Designing a nanobody against a Rieske protein

The target is a Rieske (2Fe-2S) protein from an Omnitrophica bacterium, and the sequence used may be just one domain of it.

Target sequence: MPEYIPVFDVQDLPEEGLKALEVNGRAILIGRVNHQLVAFLDRCPHAAKPLKIGKLRGTELKCAWHGWTFDVLTGKSVPDHPAFRLTQYPVKIEGSKVLIIPPEPPQTSSL

Starting nanobody (VHH, 126 residues): QVQLVESGGGLVQAGGSLRLSCAVSGRISSASAMGWFRQAPGKEREFVATIDWGDGDTLYADSVKGRFTISRDTAKNMVFLQMNSLKIEDTALYYCAVQQFIEVDVDNLSDQFDYWGQGTQVTVSS

Folding the sequences together gives this model.
């Protein structure tokens, strides 16, 4: 059964912003935006490019490659296209630790 | 903590080439991005190139696209910048940097990078 795992100390979490880390072979962005915990795959759903070098303005993260924009609280593209949403993960703070229900490990390449 | 040491800078004539190296001591997460930035005297630090450590995806500033190539060697913990067709405008102190955090409401990409080397000077003469 998938369970929460600790991923880092709360003191390493910026007050507002995202931290990139690897969990189960996948790059994940985890942090606080608008005082809310978020965790999502570091892959733009449009072209599978990393989101970590994008621009985060308020709650909206703009991909650096093609300019697609996502609300990191809801996972929705802006404007919303249901086929193009962030892959989000449950995240919480417990004591001094940030915990996530981790992604499934990557499968064989599906080219 | 991560330490970064750049090398390979120098004096070169316009149209020439240089290859910069960045040796990284410490662990680099596969989720991290590595980048090259530059700063000319009296100017803001500007983005040059970035590479995703895990999958090798690259992004370039428009001013260097087609002339510069960023690459990495994960086994040696190194990042490189191959600079071809150098112009006088490329004269600057070149920095290697690592990103681990994404800050809200920052305009300059350099503010997204957490650890920096001391830089290596590139001087392009006519």
């Amino acid at each position: 059964m998938p369970e929460y795992i600790p991923v880092f100390d709360v003191q390493d979490l910026p007050e507002e912003g995202l931290k990139a880390l690897e969990v189960n072979g996948r790059a994940i962005l985890i942090g606080r935006v608008n005082h809310q915990l978020v965790a999502f795959l570091d892959r733009c759903p449009h072209a599978a490019k990393p989101l970590k070098i994008g621009k985060l303005r308020g709650t909206e993260l703009k991909c650096a490659w093609h300019g697609w924009t996502f609300d990191v609280l809801t996972g929705k593209s802006v404007p919303d296209h249901p086929a193009f949403r962030l892959t989000q993960y449950p995240v919480k703070i417990e004591g001094s630790k940030v915990l996530i229900i981790p992604p499934e490990p990557p499968q064989t390449s599906s080219l | 903590q991560v330490q970064l040491v750049e090398s390979g800078g120098g004096l070169v004539q316009a149209g020439g080439s240089l290859r910069l190296s960045c040796a990284v001591s410490g662990r680099i997460s596969s989720a991290s991005a590595m980048g090259w930035f530059r700063q000319a005297p009296g100017k803001e630090r500007e983005f040059v190139a970035t590479i995703d450590w895990g999958d090798g995806d690259t992004l370039y500033a428009d001013s260097v696209k087609g002339r510069f190539t960023i690459s990495r060697d994960t086994a040696k913990n190194m990042v490189f910048l191959q600079m071809n067709s150098l112009k006088i405008e490329d004269t600057a102190l070149y920095y290697c940097a690592v990103q681990q955090f994404i800050e809200v409401d920052v305009d300059n990409l350099s503010d997204q990078f957490d650890y920096w080397g001391q830089g290596t000077q590139v001087t392009v003469s006519s």

Numbering runs sequentially along each chain, without an antibody scheme. The target's site includes the strand from G17 to E22, the loop residues A48 to G54, the neighboring stretch K55 to G58, and W65. All three of the nanobody's binding loops, CDR1, CDR2 and CDR3, face it.

Nothing here comes from a binding experiment: every structure and every outcome is a prediction. Each design is compared with its parent, the best design so far, and every substitution is in the nanobody.

1. What does T50M do in CDR2, where the threonine only grazes the target's I53? The design ranks lower than the parent. Methionine does pack against I53, but the nanobody's Q99 stops packing on the target's K52. The longer side chain may gain its contact at a neighbor's expense, and T50 stays.

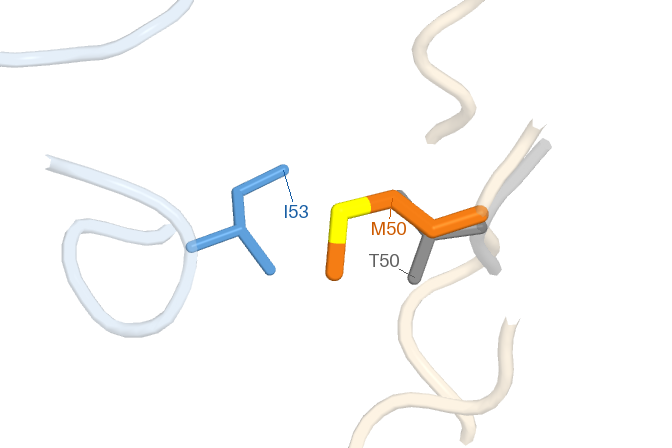
T50M beside the target's I53, with the old side chain in gray, the new one in orange and target residues in blue. Here and below, any dashes link polar atoms that lie close in one sampled model; the discussion ignores those that don't recur across predictions.

2. A33 in CDR1 rests against the target's K52, so how does A33V fare? It ranks far lower, and no reliable binding pose emerges. Valine adds only two methyl groups, but they branch close to the backbone, where there is probably little room beside the lysine.

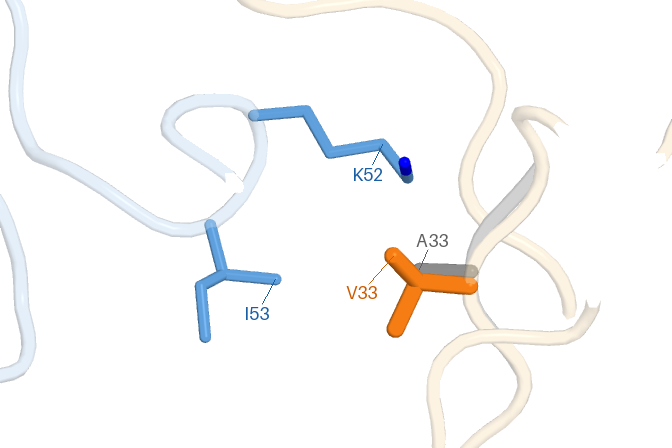
A33V with the target's K52 and I53.

3. L59 in CDR2 lies on a hydrophobic patch formed by the target's I53 and W65. What follows from L59F? This design is inferior by the score. Phenylalanine keeps both contacts and reaches the target's A64 as well, so the contacts alone do not explain the decline. A rigid ring may fit the patch less comfortably than leucine does.

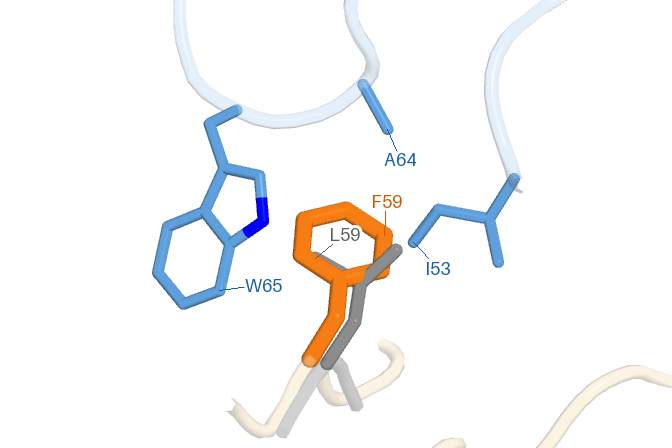
L59F with the target's I53, A64 and W65.

4. What happens with S32L+D105N? S32 in CDR1 just brushes the target's K52, while D105 in CDR3 makes a backbone-to-backbone hydrogen bond with the target's L56 and another bond to the backbone of G58. The pair is predicted to destabilize the complex severely, leaving no trustworthy pose. A bulky leucine could disturb CDR1, but this design alone cannot separate the two substitutions. The parent stands.

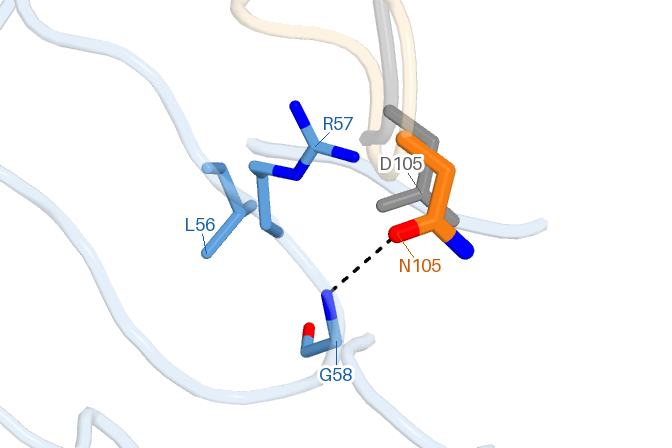
D105N with the target's L56, R57 and G58.

5. Does the target distinguish leucine from its isomer, with L59I on the I53 and W65 patch? It appears to, since the design ranks lower. Isoleucine touches both residues and the nanobody's D57 gains packing on W65, but Q99 loses its packing on the target's K52. Phenylalanine also falls short here, which suggests that leucine's shape matters beyond its hydrophobicity.

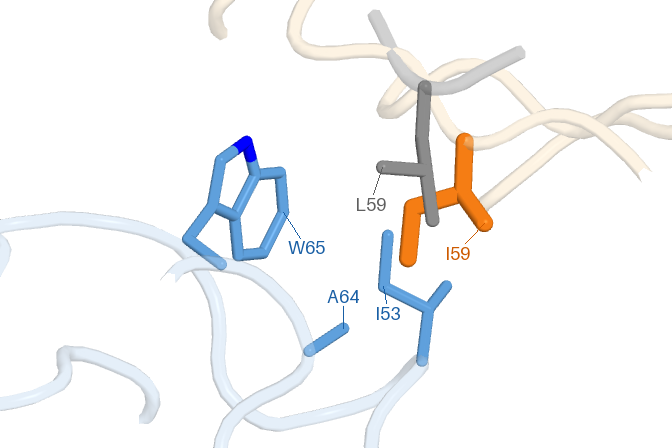
L59I with the target's I53, A64 and W65.

6. How does A33D fare, placing an acid where alanine meets the target's K52? It is far inferior by the score, and the nanobody cannot be placed with confidence. Opposite charges pair well only when there is space and suitable geometry. With both a nonpolar valine and a charged aspartate failing, size is the likeliest common cause.

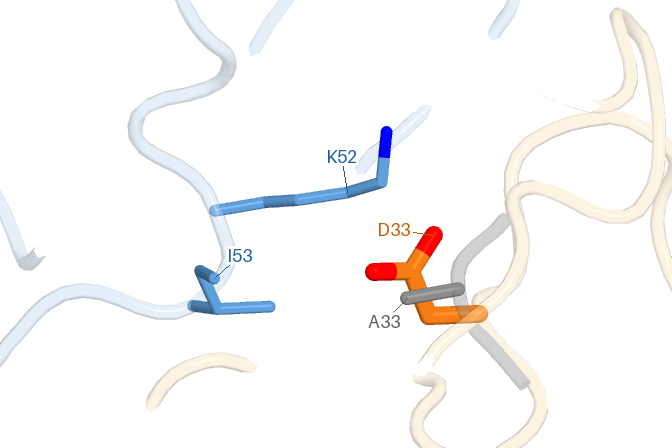
A33D with the target's K52 and I53.

7. What about S32D+D105N, replacing the serine at the edge of the target's K52 and the aspartate bonded to L56 and G58? This design ranks higher and becomes the parent. D32 still only skims K52, and N105 preserves both hydrogen bonds, so no new contact at either position accounts for the gain. An acid near the lysine may help, as may an uncharged amide at 105, but the credit cannot be divided. Design 4 differs from this one only at position 32, which points to its leucine as the problem.

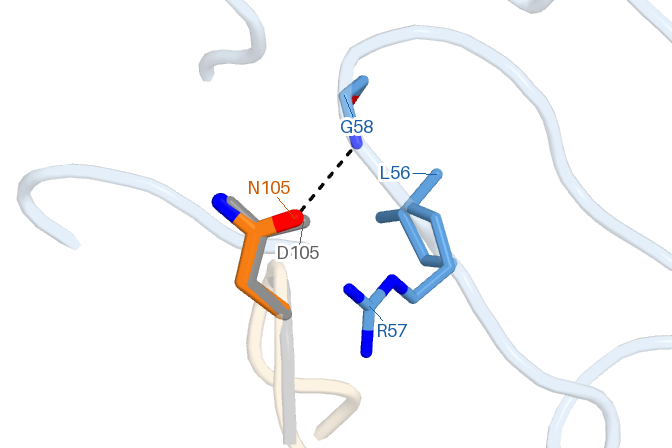
D105N with the target's L56, R57 and G58.

8. A33 sits against the target's K52, and D107 in CDR3 forms a salt bridge with the target's R57. What comes of A33L+D107T? The design ranks far below the parent and yields no dependable pose. Leucine fits the pattern of larger residues failing at 33. Threonine also removes the charge that pairs with R57, though its share of the damage is unknown.

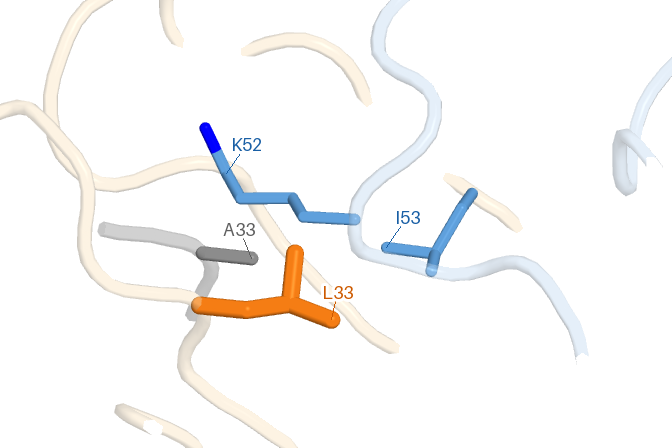
A33L with the target's K52 and I53.

9. E103 in CDR3 makes only glancing contact with the target's E16 and L56, so what does E103G change? The ranking is essentially unchanged, and the parent is kept. Glycine stays faintly in touch with L56, while the nanobody's F101 trades its packing on the target's K19 for G17 and L18. The glutamate side chain seems to contribute little.

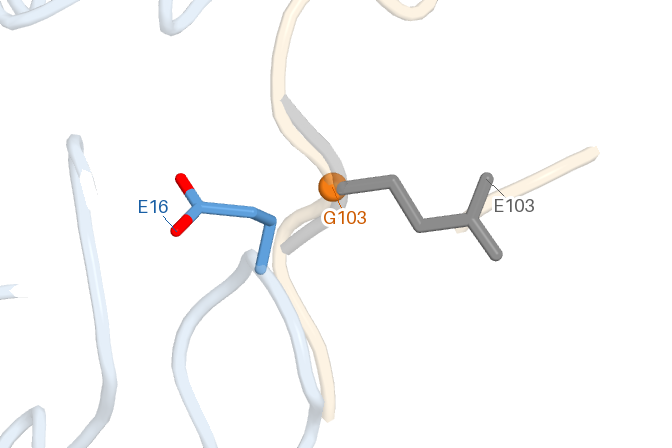
E103G with the target's E16.

10. What is the effect of Q99P+D107N in CDR3? Q99 packs on the target's K52 and hydrogen bonds to its backbone, and D107 pairs with the target's R57. Together the substitutions are predicted to destabilize the complex greatly, and no credible pose remains. Proline cannot donate a hydrogen bond and constrains the loop, while asparagine cannot form a salt bridge. Either loss, or both, could be responsible.

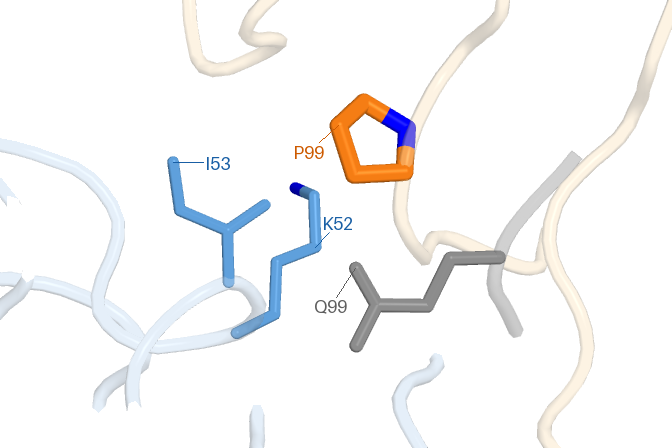
Q99P with the target's K52 and I53.

11. A31 in CDR1 nestles among the target's A20, L21 and A27, and its backbone hydrogen bonds to K52. Where does A31K land? It ranks far lower, with no convincing pose. A long, charged side chain probably cannot fit this small nonpolar hollow, and displacing the backbone would also threaten the bond to K52.

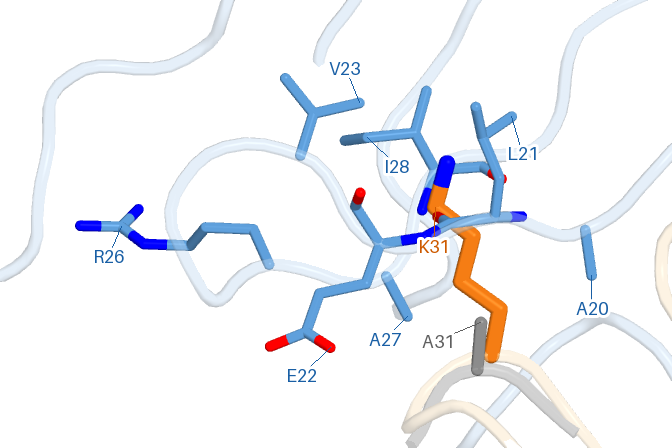
A31K laid onto the parent's pose, with the target's A20, L21, E22, V23, R26, A27 and I28.

12. How does the target take F101W, where the CDR3 phenylalanine packs on its P14 and K19? The design is far inferior by the score. Tryptophan retains both contacts and adds the target's L18, so the contacts offer no clear explanation. The larger ring might strain the adjacent Q100 and I102, whose backbones pair with the target's strand.

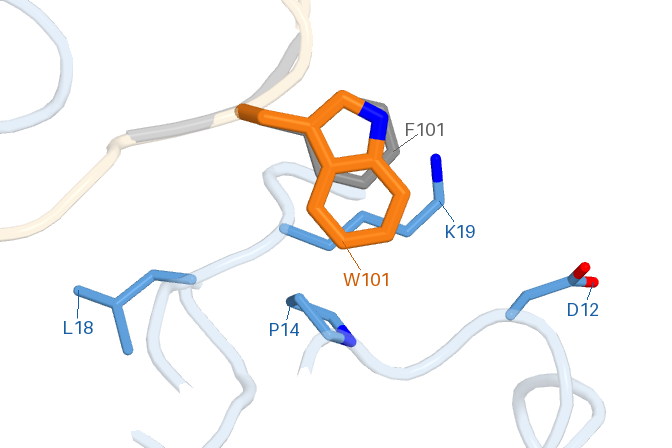
F101W with the target's D12, P14, L18 and K19.

13. D55 in CDR2 lies against the target's R43 and forms a salt bridge with it. What does D55F do? It ranks about level with the parent and is not adopted. The ring settles elsewhere, on the target's E22, G25, R26 and A27. Meanwhile the nanobody's T58 loses a backbone hydrogen bond to the target's W65, and I102 loses its packing on L29. The new contacts may roughly offset these losses.

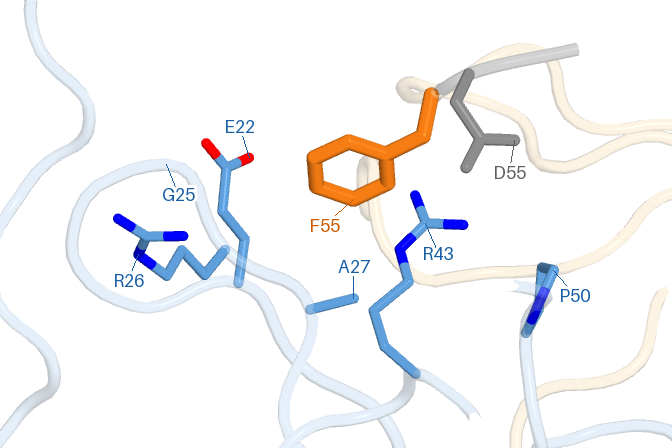
D55F with the target's E22, G25, R26, A27, R43 and P50.

14. And T58S, at the CDR2 residue whose backbone bonds to the target's W65? There is no appreciable change by the score, so T58 stays. Serine makes the same hydrogen bond. Since that bond comes from the main chain, threonine's extra methyl group probably matters little.

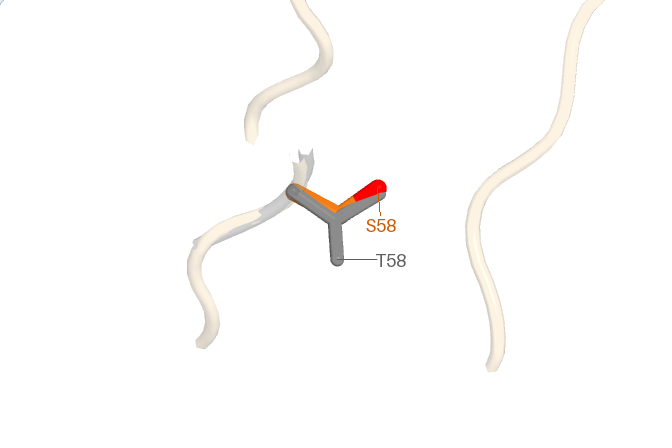
T58S, with no target residue close enough to be drawn.

15. What results from D55Q+D57N, which turns two CDR2 acids into amides? In the parent, D55 pairs with the target's R43, while D57 pairs with K49 and packs on K49 and P50. The design ranks about the same, and the parent is retained. Q55 merely brushes the target's A48, N57 packs on P50 and W65, and the nanobody's T50 loses packing that it has on I53 in the parent. Both salt bridges vanish at no clear net cost, perhaps because water competes for such charges or because the W65 contact compensates.

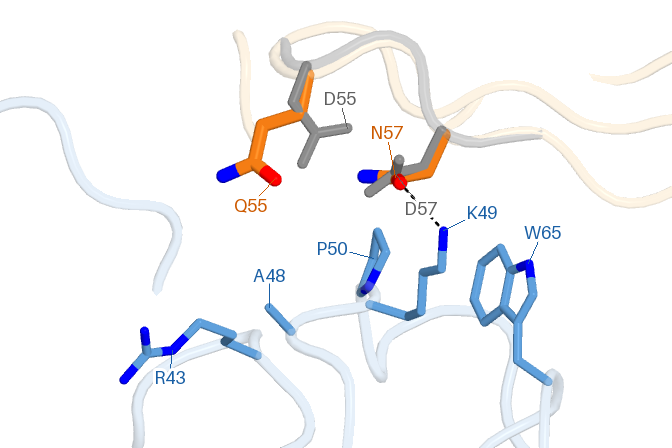
D55Q and D57N with the target's R43, A48, K49, P50 and W65.

16. S29 in CDR1 is only marginally in contact with the target's E22, so what does S29A do? It is predicted to destabilize the complex strongly. Alanine makes no consistent contact with the target, but losing so faint a touch hardly explains so large a drop. The serine hydroxyl may help shape CDR1, whose next residue, S30, hydrogen bonds to E22.

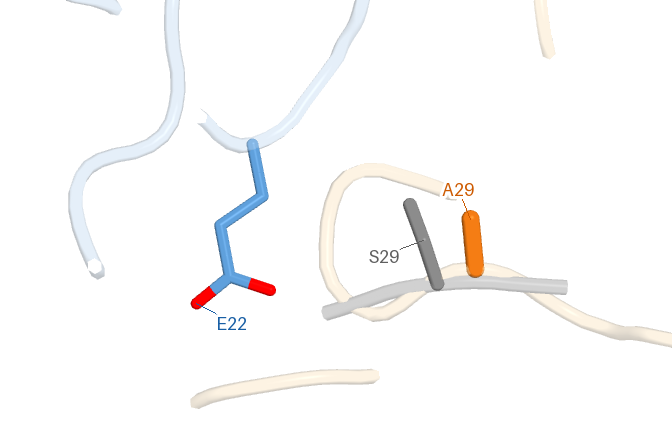
S29A with the target's E22.

17. What does D57S do to the CDR2 position that packs on the target's K49 and P50 and forms a salt bridge with K49? The design is superior by the score and is carried forward. Serine gives up K49 and lies against P50 and W65. A small, uncharged residue plausibly suits those two rings better than a carboxylate does. Asparagine makes the same contacts in design 15 without a gain, though it comes with D55Q there, so the comparison is imperfect.

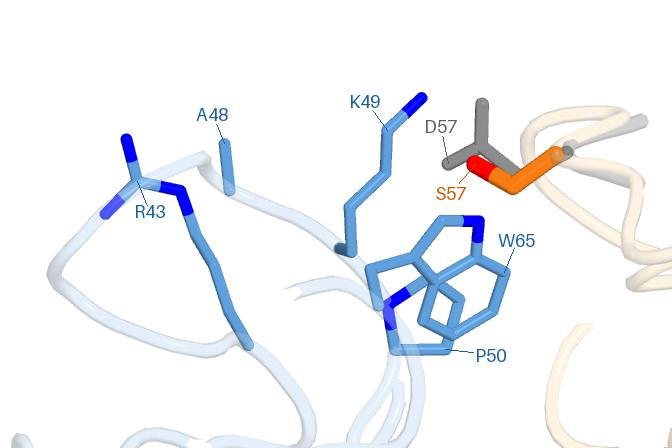
D57S with the target's R43, A48, K49, P50 and W65.

The best design overall carries S32D+D57S+D105N. It ranks far higher than the starting nanobody, and its interface is predicted with confidence.

Final sequence: QVQLVESGGGLVQAGGSLRLSCAVSGRISSADAMGWFRQAPGKEREFVATIDWGDGSTLYADSVKGRFTISRDTAKNMVFLQMNSLKIEDTALYYCAVQQFIEVNVDNLSDQFDYWGQGTQVTVSS

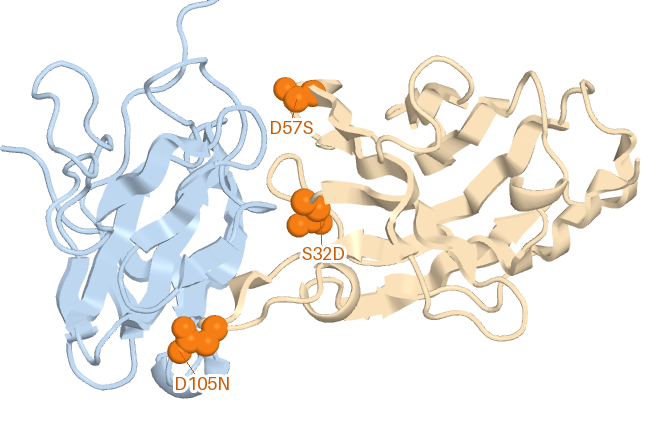
The final complex, with the target in pale blue, the nanobody in pale orange and the side chains that differ from the start as orange spheres.

What, then, does this target want? The predictions favor a binder that closely surrounds the target's K52. The nanobody's A31 bonds to it through the backbone, A33 and I102 pack against it, D52 forms a salt bridge with it, and Q99 bonds to its main chain. Alanine is favored at 31 and 33, where every design with a larger residue fares much worse. Nearby, the predictions favor serine at 29, aspartate over leucine at 32, and threonine over methionine at 50.

In CDR3, the modelled interface relies on backbone pairing of Q100, I102 and N105 with the target's A20, L18 and L56, with nonpolar packing from F101, I102 and V104. Phenylalanine is favored over tryptophan at 101. Keeping Q99 and the salt bridge from D107 to the target's R57 is prudent, although neither is tested alone. In CDR2, the predictions favor leucine at 59 on the target's I53 and W65, and a small neutral serine at 57 against P50 and W65. Positions 55, 58 and 103 tolerate the changes tried, and the salt bridges to the target's R43 and K49 appear dispensable.

The main thing to avoid is extra bulk where the fit is already close. At 50, 59 and 101, a larger side chain touches more of the target and still ranks lower.